Mutating an antibody Fv against papillomavirus protein E6

The starting design is an antibody Fv that sits across helices, strands and a loop of the papillomavirus protein E6. All structures and binding changes here are computed, not measured: a model predicts each interface and then rates it.

Target sequence: MEPVYSIPALCRLCRVTIDRLHLPCLFCHNVLSLGDLYSFMFKDLNVVIRGYRLFACCVNCLLISANYEMQQYYQCTANASTVQCLTRKSLLFLYVRCDVCMKPLSATEKFDCLTKNDEMHLVRSIWRGTCRLCRKK

Starting design: VH: EVQLVESGGGLVQPGGSLRLSCAASGYTPRGLGINWVRQAPGKGLEWMGWINTKGGRAIYADSVKGRFTFSLDTSKSTAYLQMNSLRAEDTAVYYCARQEFLEGMAYWGQGTLVTVSS VL: DIQMTQSPSSLSASVGDRVTITCKASQNIEDYLAWYQQKPGKAPKALIYSAKRLRSGVPYRFSGSGSGTDFTLTISSLQPEDFATYYCQQYYIEPYTFGQGTKVEIK

This is the structural model for those sequences.
């Protein structure tokens, strides 16, 4: 029903390059920097429409959102092996986002979770693990 | 504990200027910015706008746009409301309120009275 | 701009009564609705956010419901300290707007 816009789709519709997009953050309303736009695009996030305006999410508010959802919508914790048992799926076929930065985990990052048998969290019905960048921290 | 304290209210003549302060203490990782809300005597609450504490972007209600300016001094943890070209209808108690992520105006100051009268 | 309309504008009730206040938005605001309590001479106090979520320290007799355009604040058993004016407020999109208020008075 409502159109769903990725950053690339929006660039095509408006006939502009990504550096020309002026999207406010949904939460803080600051205009996204170029770095924020790439982060939003790389994390497979879609622009939302409110009151005929388009919004994305800056890196800082996405970090805050990840923490907020962990605290408000936490459901359970399970080791990676247990997650496979509970879902009856290999982690490789499961959609998993990073606990900290919300990046979708790559296949290699899911392998990391399995080999280390990481604790994973179910938050708002989405499984969370740790991406390689946030793991180094 | 998050606390907000407004100051700087008082009596001012029409056409005058006044600067209000909102001193904040306490920290939460989810604070987004400071709203300014006013309440004329015997009336309801009127949102005047807000300023984002992380980028300094201000958004104003139409009733005050062009006359009022929000600013921040992060070194003092203080937000400011500069009011210019004051009118009798600006007489109100002025509140600051901290916007929290997804929670709206979670924390309010006690208010400071501004009276615009000759 | 999104208009917020509260009903009733005032009500009289006795201690122990169940009190219901409604708030209607002129357009869909999802669940971006807050409720505030204000006693005379005092600052507003946040009670409820996200339509239904009770702020820490607020008594459980307060509850919120609704989504979209129609919202309700309920006080299950009115207490002497609950006589105040109540405001709804949308924070879906600027300009943020308040309802006109509902004064709850002792009968």
């Amino acid at each position: 029903m409502e159109p769903v816009y990725s950053i690339p789709a929006l660039c095509r519709l408006c006939r502009v390059t990504i550096d020309r997009l002026h999207l406010p953050c949904l939460f803080c309303h600051n205009v996204l920097s170029l770095g924020d736009l790439y982060s939003f695009m790389f994390k497979d996030l879609n622009v939302v429409i409110r009151g005929y305006r388009l919004f994305a999410c800056c890196v800082n508010c996405l970090l805050i959102s990840a923490n907020y959802e962990m605290q408000q919508y936490y459901q359970c914790t399970a080791n990676a092996s247990t997650v496979q048992c509970l879902t009856r799926k290999s982690l490789l076929f499961l959609y998993v986002r990073c606990d900290v930065c919300m990046k979708p985990l790559s296949a290699t990052e899911k392998f990391d979770c399995l080999t280390k048998n990481d604790e994973m969290h179910l938050v708002r019905s989405i499984w969370r693990g740790t991406c390689r960048l946030c793991r180094k921290k | 504990e998050v606390q907000l304290v407004e100051s700087g209210g008082g009596l001012v003549q029409p056409g005058g200027s006044l600067r209000l302060s909102c001193a904040a203490s306490g920290y939460t990782p989810r604070g987004l910015g400071i709203n300014w809300v006013r309440q004329a005597p015997g009336k309801g609450l009127e949102w005047m706008g807000w300023i984002n504490t992380k980028g300094g972007r201000a958004i104003y209600a139409d009733s005050v746009k062009g006359r009022f300016t929000f600013s921040l001094d992060t070194s003092k943890s203080t937000a400011y409301l500069q009011m210019n070209s004051l009118r009798a209808e600006d007489t109100a108690v002025y509140y600051c309120a901290r916007q929290e992520f997804l929670e709206g105006m979670a924390y309010w100051g006690q208010g400071t009275l501004v009276t615009v009268s000759s | 701009d999104i208009q917020m309309t509260q009903s009733p504008s005032s009500l009289s009730a006795s201690v122990g009564d169940r009190v219901t206040i409604t708030c209607k938005a002129s357009q869909n605001i999802e669940d971006y609705l807050a409720w505030y309590q204000q006693k005379p001479g005092k600052a507003p106090k946040a009670l409820i956010y996200s339509a239904k979520r009770l702020r820490s320290g607020v008594p459980y007799r307060f509850s919120g419901s609704g989504s979209g355009t129609d919202f309700t604040l309920t006080i299950s058993s009115l207490q002497p300290e609950d006589f105040a004016t109540y405001y709804c407020q949308q924070y879906y999109i600027e300009p943020y707007t308040f309802g006109q208020g509902t004064k709850v008075e002792i009968k």

Binder residues carry H: (heavy) or L: (light), target residues have no prefix, and numbering is sequential along each chain. The heavy chain covers the Phe27–Asn30 loop and the helix bearing Ile64 and Tyr68, while the light chain reaches His29, Arg50, Arg53, Phe55 and Tyr73. Each trial mutates the best design so far, called the parent sequence.

1. H:Asn52 hydrogen-bonds to Asn30 and the Cys28 backbone, L:Glu30 grazes Arg50, and L:Tyr92 holds Arg50 through packing and a backbone hydrogen bond. Do H:Asn52Gln, L:Glu30Trp and L:Tyr92Lys confer improved recognition of the target? No, predicted recognition worsens greatly, and no reliable pose emerges. Lysine beside Arg50 may be repelled, but the three effects cannot be separated.

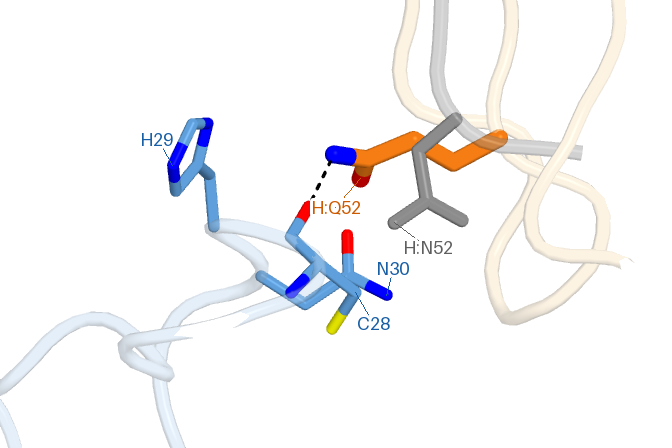
H:Asn52Gln with Cys28, His29 and Asn30, showing the old side chain in gray, the new in orange and target residues in blue. Throughout, dashed lines are the polar contacts of just the one model drawn; the text counts only contacts that most of the models share.

2. H:Arg30 lies against Ile64 and Tyr68 and hydrogen-bonds to Asn67 and Gln71; H:Gly55 skims Asn30; L:Tyr92 holds Arg50. Is the variant with H:Arg30Asp, H:Gly55Ala and L:Tyr92Trp predicted to improve on the parent sequence? No, it is a large step backward. The complex is too uncertain for contacts to explain why.

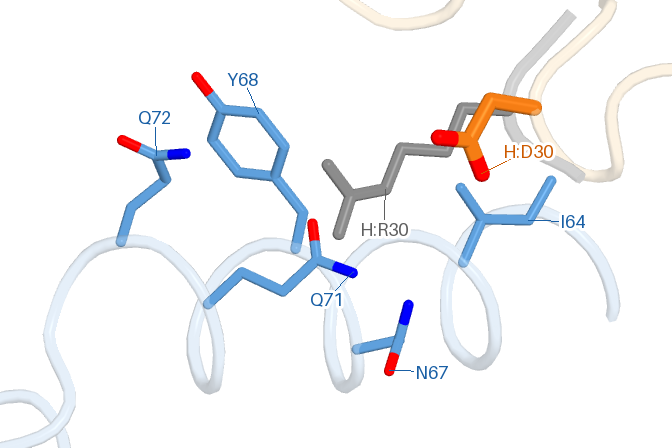
H:Arg30Asp with Ile64, Asn67, Tyr68, Gln71 and Gln72.

3. Would H:Arg30Tyr alone, replacing that same helix-bound arginine, outcompete the parent sequence? Yes, the prediction is that it would, and it is carried forward. Tyrosine rests on Asn67 and Tyr68, H:Glu103 gains packing and a hydrogen bond with Tyr68, and H:Arg57 meets Asn30. A broad ring may suit this helical surface better than a flexible, charged chain.

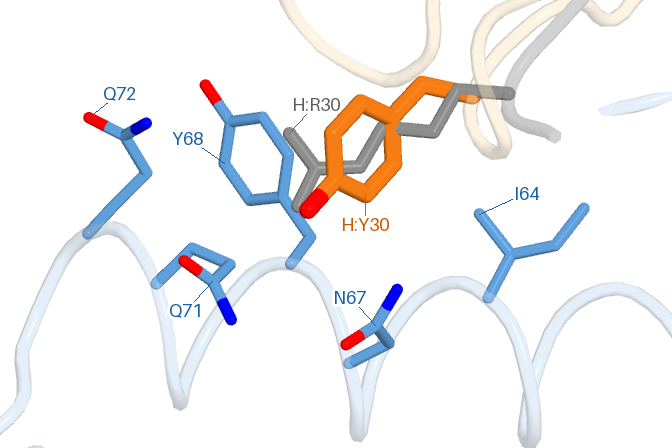
H:Arg30Tyr with Ile64, Asn67, Tyr68, Gln71 and Gln72.

4. H:Asn52 bonds to Cys28 and Asn30, and H:Glu103 to Tyr68. Will H:Asn52Leu and H:Glu103Ala let the binder engage the target more strongly? No, far less strongly in the model, which finds no dependable pose. Both mutations remove hydrogen-bonding groups, so either could be responsible.

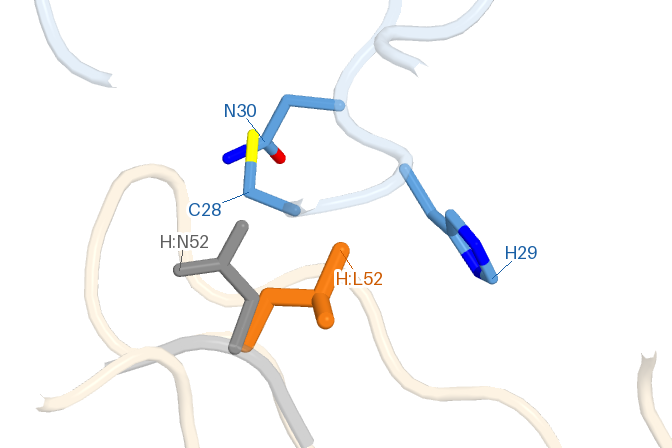
H:Asn52Leu with Cys28, His29 and Asn30.

5. H:Tyr30 rests on Asn67 and Tyr68. Does H:Tyr30Gly confer improved recognition? No, predicted recognition worsens. Glycine merely brushes Ile64, and H:Glu103 loses its hold on Tyr68. This suggests that the ring both supplies contact surface and helps organize its neighbors.

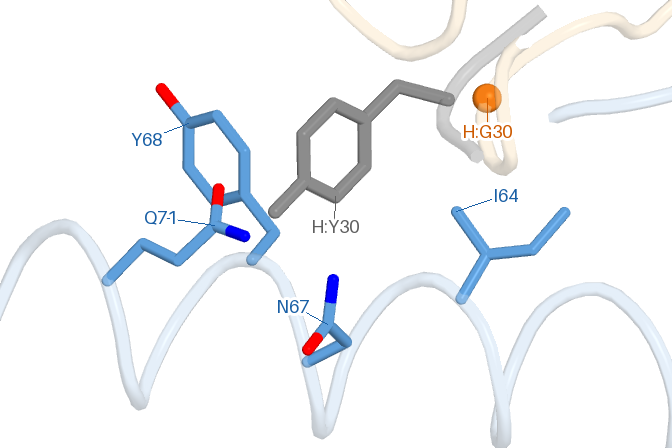
H:Tyr30Gly with Ile64, Asn67, Tyr68 and Gln71.

6. In CDR-H2, H:Lys54 grazes Asn30 and Asn60, while H:Arg57 bonds to the His29 backbone, leans on Asn30 and lies near Arg53. Is H:Lys54Asn with H:Arg57Thr predicted to be an improvement? Yes, and both join the parent sequence. H:Asn54 makes a backbone hydrogen bond with Asn30, and H:Thr57 bonds to Asn30 while touching His29. Short polar groups probably fit this loop, and repulsion from Arg53 is presumably relieved, though neither mutation is tested alone.

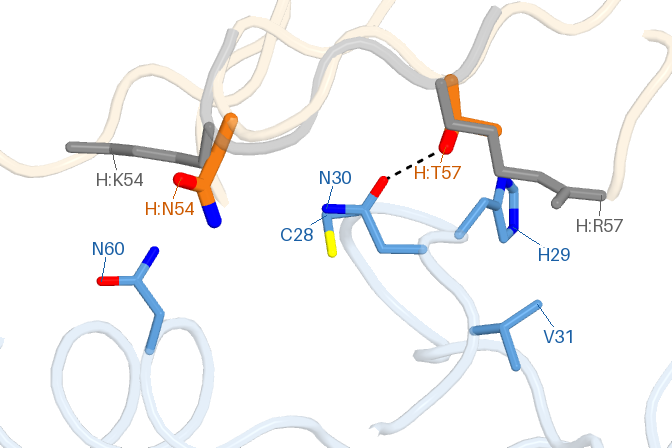
H:Arg57Thr and H:Lys54Asn with Cys28, His29, Asn30, Val31 and Asn60.

7. L:Glu94, in CDR-L3, touches and hydrogen-bonds to His29. Would L:Glu94Thr outcompete the parent sequence? Plausibly not; they look evenly matched in the prediction, so glutamate stays. Threonine exchanges the His29 contacts for a backbone hydrogen bond with Arg53, apparently a fair trade.

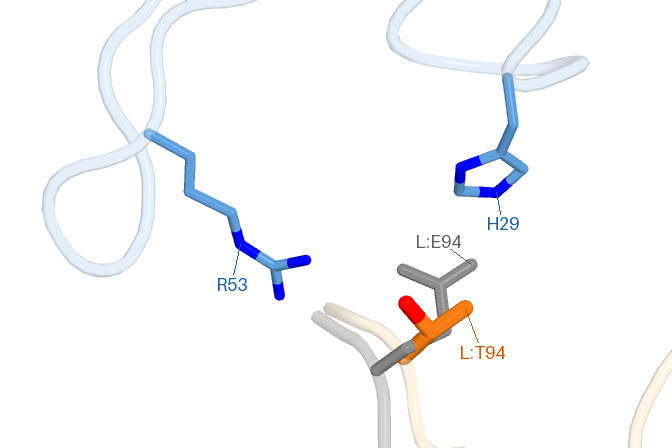
L:Glu94Thr with His29 and Arg53.

8. H:Tyr30 contacts Asn67 and Tyr68, H:Thr57 engages His29 and Asn30, and H:Leu102 sits against Phe27 and Tyr68. Will H:Tyr30His, H:Thr57Ile and H:Leu102Ile let the binder engage more strongly? No, it is expected to engage less strongly. Histidine still reaches the helix and H:Ile102 keeps both partners, but H:Ile57 touches Asn30 without a hydrogen bond, and L:Ile93 leaves Phe55. These losses may contribute, although no single mutation can be blamed.

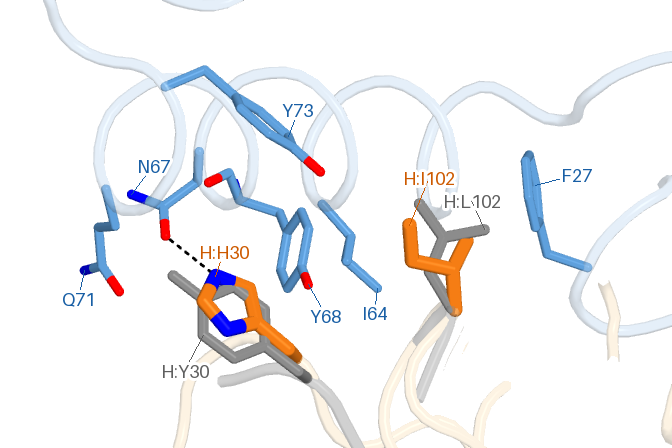
H:Tyr30His and H:Leu102Ile with Phe27, Ile64, Asn67 and Tyr68.

9. H:Gly55 skims Asn30, and the framework residue L:Tyr49 just reaches Tyr68 and Gln72. Do H:Gly55Asp and L:Tyr49His confer improved recognition? No, computed recognition worsens sharply. Aspartate bonds to Asn30, histidine grazes Tyr68, and L:Glu30 gains a salt bridge with Arg50. However, H:Thr57 loses His29 and Asn30, and H:Asn52 no longer packs against Cys28. Disturbing CDR-H2 may cost more than the new bonds repay.

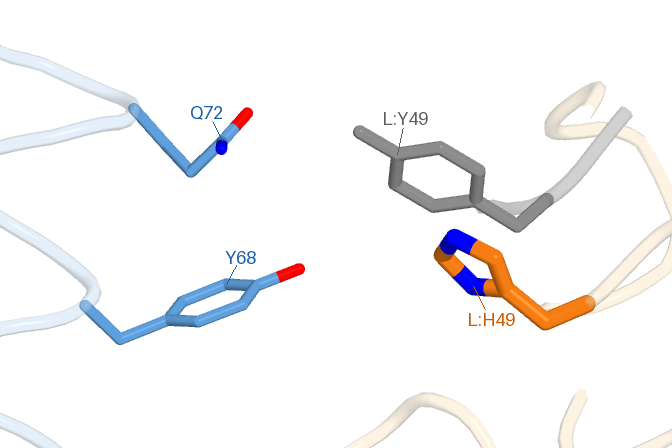
L:Tyr49His with Tyr68 and Gln72.

10. H:Asn52 bonds to Cys28 and Asn30, H:Phe101 in CDR-H3 nestles among Phe27, Ile64, Ser65 and Tyr68, and L:Glu94 holds His29. Are H:Asn52Ser, H:Phe101Tyr and L:Glu94Thr together predicted to be an improvement? Yes, and all three are carried forward. Serine keeps the Asn30 bond, tyrosine keeps the ring's partners, and threonine touches His29 while bonding to Arg53. H:Asn54 and H:Thr57 form new bonds to Asn30, and H:Tyr30 reaches Ile64, though H:Leu102 leaves Phe27. The smaller serine may let CDR-H2 settle closer, but the credit is unresolved; threonine alone made little difference.

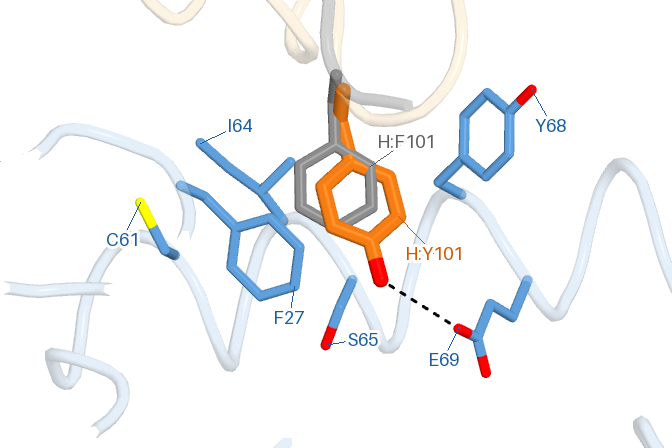
H:Phe101Tyr with Phe27, Cys61, Ile64, Ser65, Tyr68 and Glu69.

11. H:Tyr101 lies between Phe27 and the helix, and L:Tyr92 covers Arg50. Would H:Tyr101His with L:Tyr92Gly outcompete the parent sequence? No, it is predicted to lose by a wide margin, with no trustworthy pose. Shrinking one ring and deleting another probably removes too much packing.

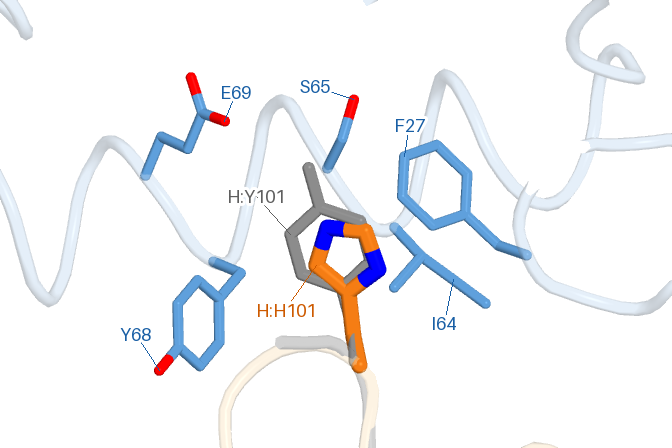
H:Tyr101His, laid onto the parent's pose, with Phe27, Ile64, Ser65, Tyr68 and Glu69.

12. H:Tyr30 spans Ile64, Asn67 and Tyr68; L:Tyr49 grazes Tyr68 and Gln72; L:Arg53 bonds to Gln72 and rests on Tyr73. Will H:Tyr30Phe, L:Tyr49Met and L:Arg53Ser let the binder engage more strongly? No, far less strongly, as modelled. The binder cannot be placed with confidence, so the cause is unclear and need not be the missing hydroxyl at H:30.

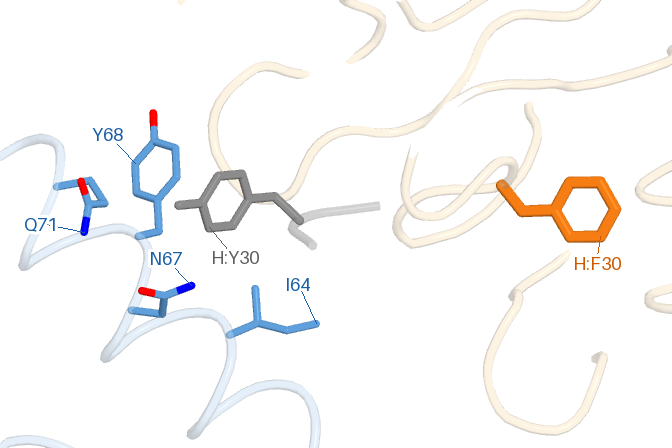
H:Tyr30Phe, laid onto the parent's pose, with Ile64, Asn67, Tyr68 and Gln71.

13. L:Lys52, in CDR-L2, has no lasting contact with the target. Does L:Lys52Asp confer improved recognition? No; predicted recognition is essentially unaffected, and lysine stays. Aspartate also finds no steady partner, which probably explains why reversing the charge matters so little.

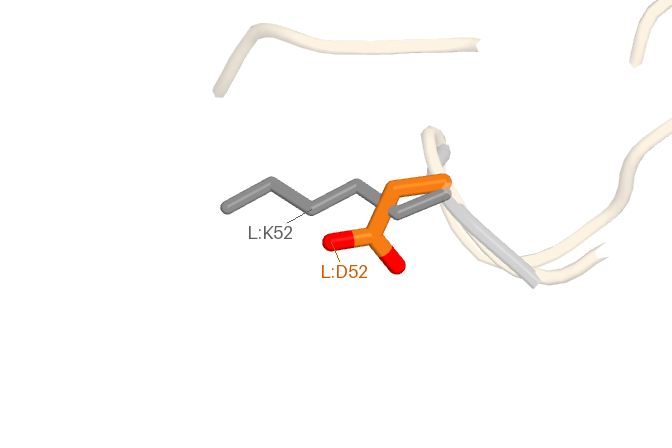
L:Lys52Asp, with no target residue near enough to draw.

14. H:Gly56 lightly touches Asn30. Is H:Gly56Ser predicted to improve on the parent sequence? No, they are roughly equal, and glycine stays. Serine hydrogen-bonds to Asn30, but H:Thr57 loses its backbone bond to that residue, so one bond seems simply to replace another.

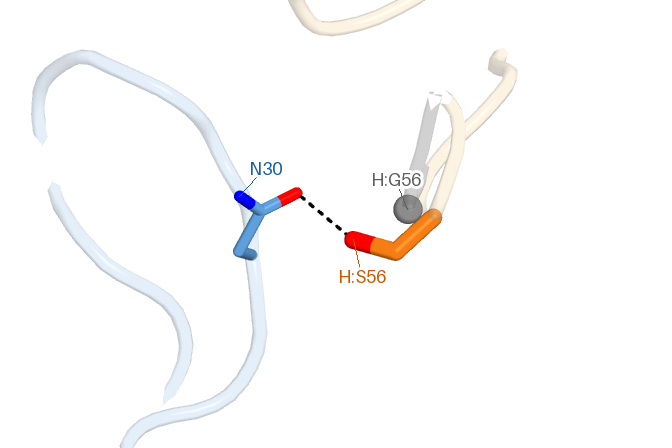
H:Gly56Ser with Asn30.

15. H:Tyr30 and H:Tyr101 both lie against Ile64 and Tyr68, and L:Tyr92 holds Arg50. Would the variant with H:Tyr30Lys, H:Tyr101Leu and L:Tyr92Val outcompete the parent sequence? No, it is expected to lose heavily. Lysine retains only Ile64, leucine gains Cys61 but misses Tyr68, and valine touches Arg50 without the backbone bond. H:Glu103 also loses its bond to Tyr68. Fresh packing by H:Leu102 and L:Tyr49 apparently cannot make up for the three rings.

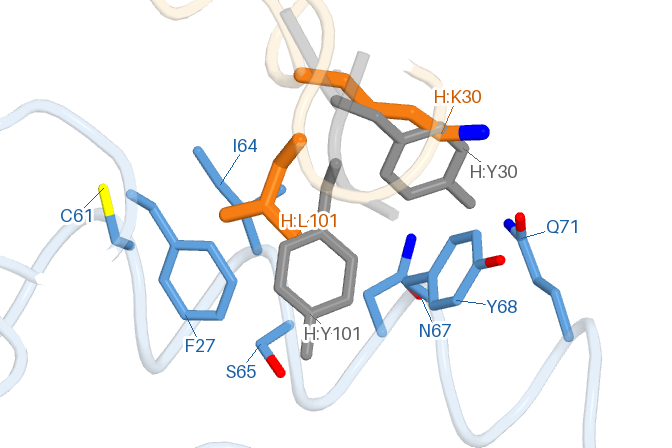
H:Tyr101Leu and H:Tyr30Lys with Phe27, Cys61, Ile64, Ser65, Asn67 and Tyr68.

16. H:Gly56 brushes Asn30, and L:Ile93 lies across Arg50, Arg53 and Phe55. Will H:Gly56Ser and L:Ile93Leu let the binder engage more strongly? No, about as strongly in the prediction, so neither is kept. Serine repeats its exchange of bonds at Asn30, and leucine retains Arg50 and Phe55, suggesting that the packing against Arg53 is dispensable.

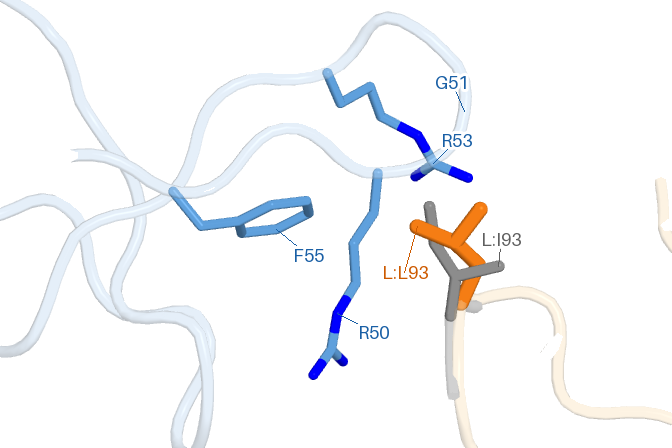
L:Ile93Leu with Arg50, Gly51, Arg53 and Phe55.

The best design overall comes from trial 10 and carries H:Arg30Tyr, H:Asn52Ser, H:Lys54Asn, H:Arg57Thr, H:Phe101Tyr and L:Glu94Thr. It is predicted to bind far better than the starting design, with moderate confidence in the modelled interface.

Final design: VH: EVQLVESGGGLVQPGGSLRLSCAASGYTPYGLGINWVRQAPGKGLEWMGWISTNGGTAIYADSVKGRFTFSLDTSKSTAYLQMNSLRAEDTAVYYCARQEYLEGMAYWGQGTLVTVSS VL: DIQMTQSPSSLSASVGDRVTITCKASQNIEDYLAWYQQKPGKAPKALIYSAKRLRSGVPYRFSGSGSGTDFTLTISSLQPEDFATYYCQQYYITPYTFGQGTKVEIK

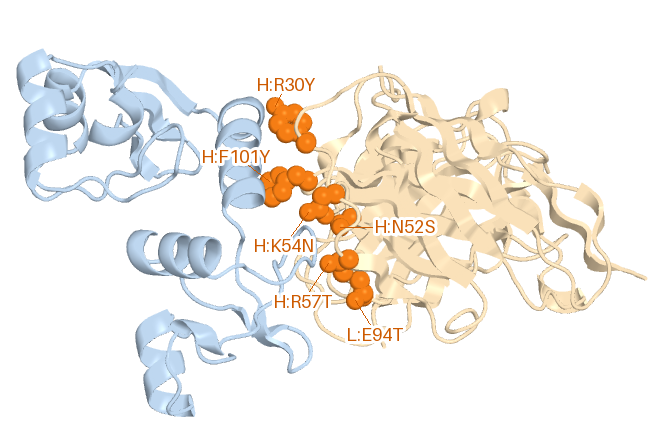
The final complex, with the target pale blue, the binder pale orange and side chains that differ from the start as orange spheres.

Against E6, the predictions favor aromatic rings on the Ile64–Tyr68 helix: tyrosine at H:30, the only gain traced to a single mutation, and tyrosine or phenylalanine at H:101, with H:Leu102 and H:Glu103 also meeting Tyr68. At the His29–Asn30 loop they favor short, neutral, polar side chains at H:52, H:54 and H:57, beside the packing of H:Trp50 and H:Ile59. On the strands, the favored design keeps L:Tyr32 and L:Tyr92 against Arg50, with a branched hydrophobic residue at L:93 and threonine at L:94.

The predictions argue against stripping the side chain from H:30. More tentatively, since these changes come only in combinations, they disfavor longer or greasier residues at H:52, replacing H:Gly55 or L:Tyr92, shrinking H:101, and positive charge near the target's Arg50 and Arg53. An added hydrogen bond is expected to bring little when it displaces an existing one.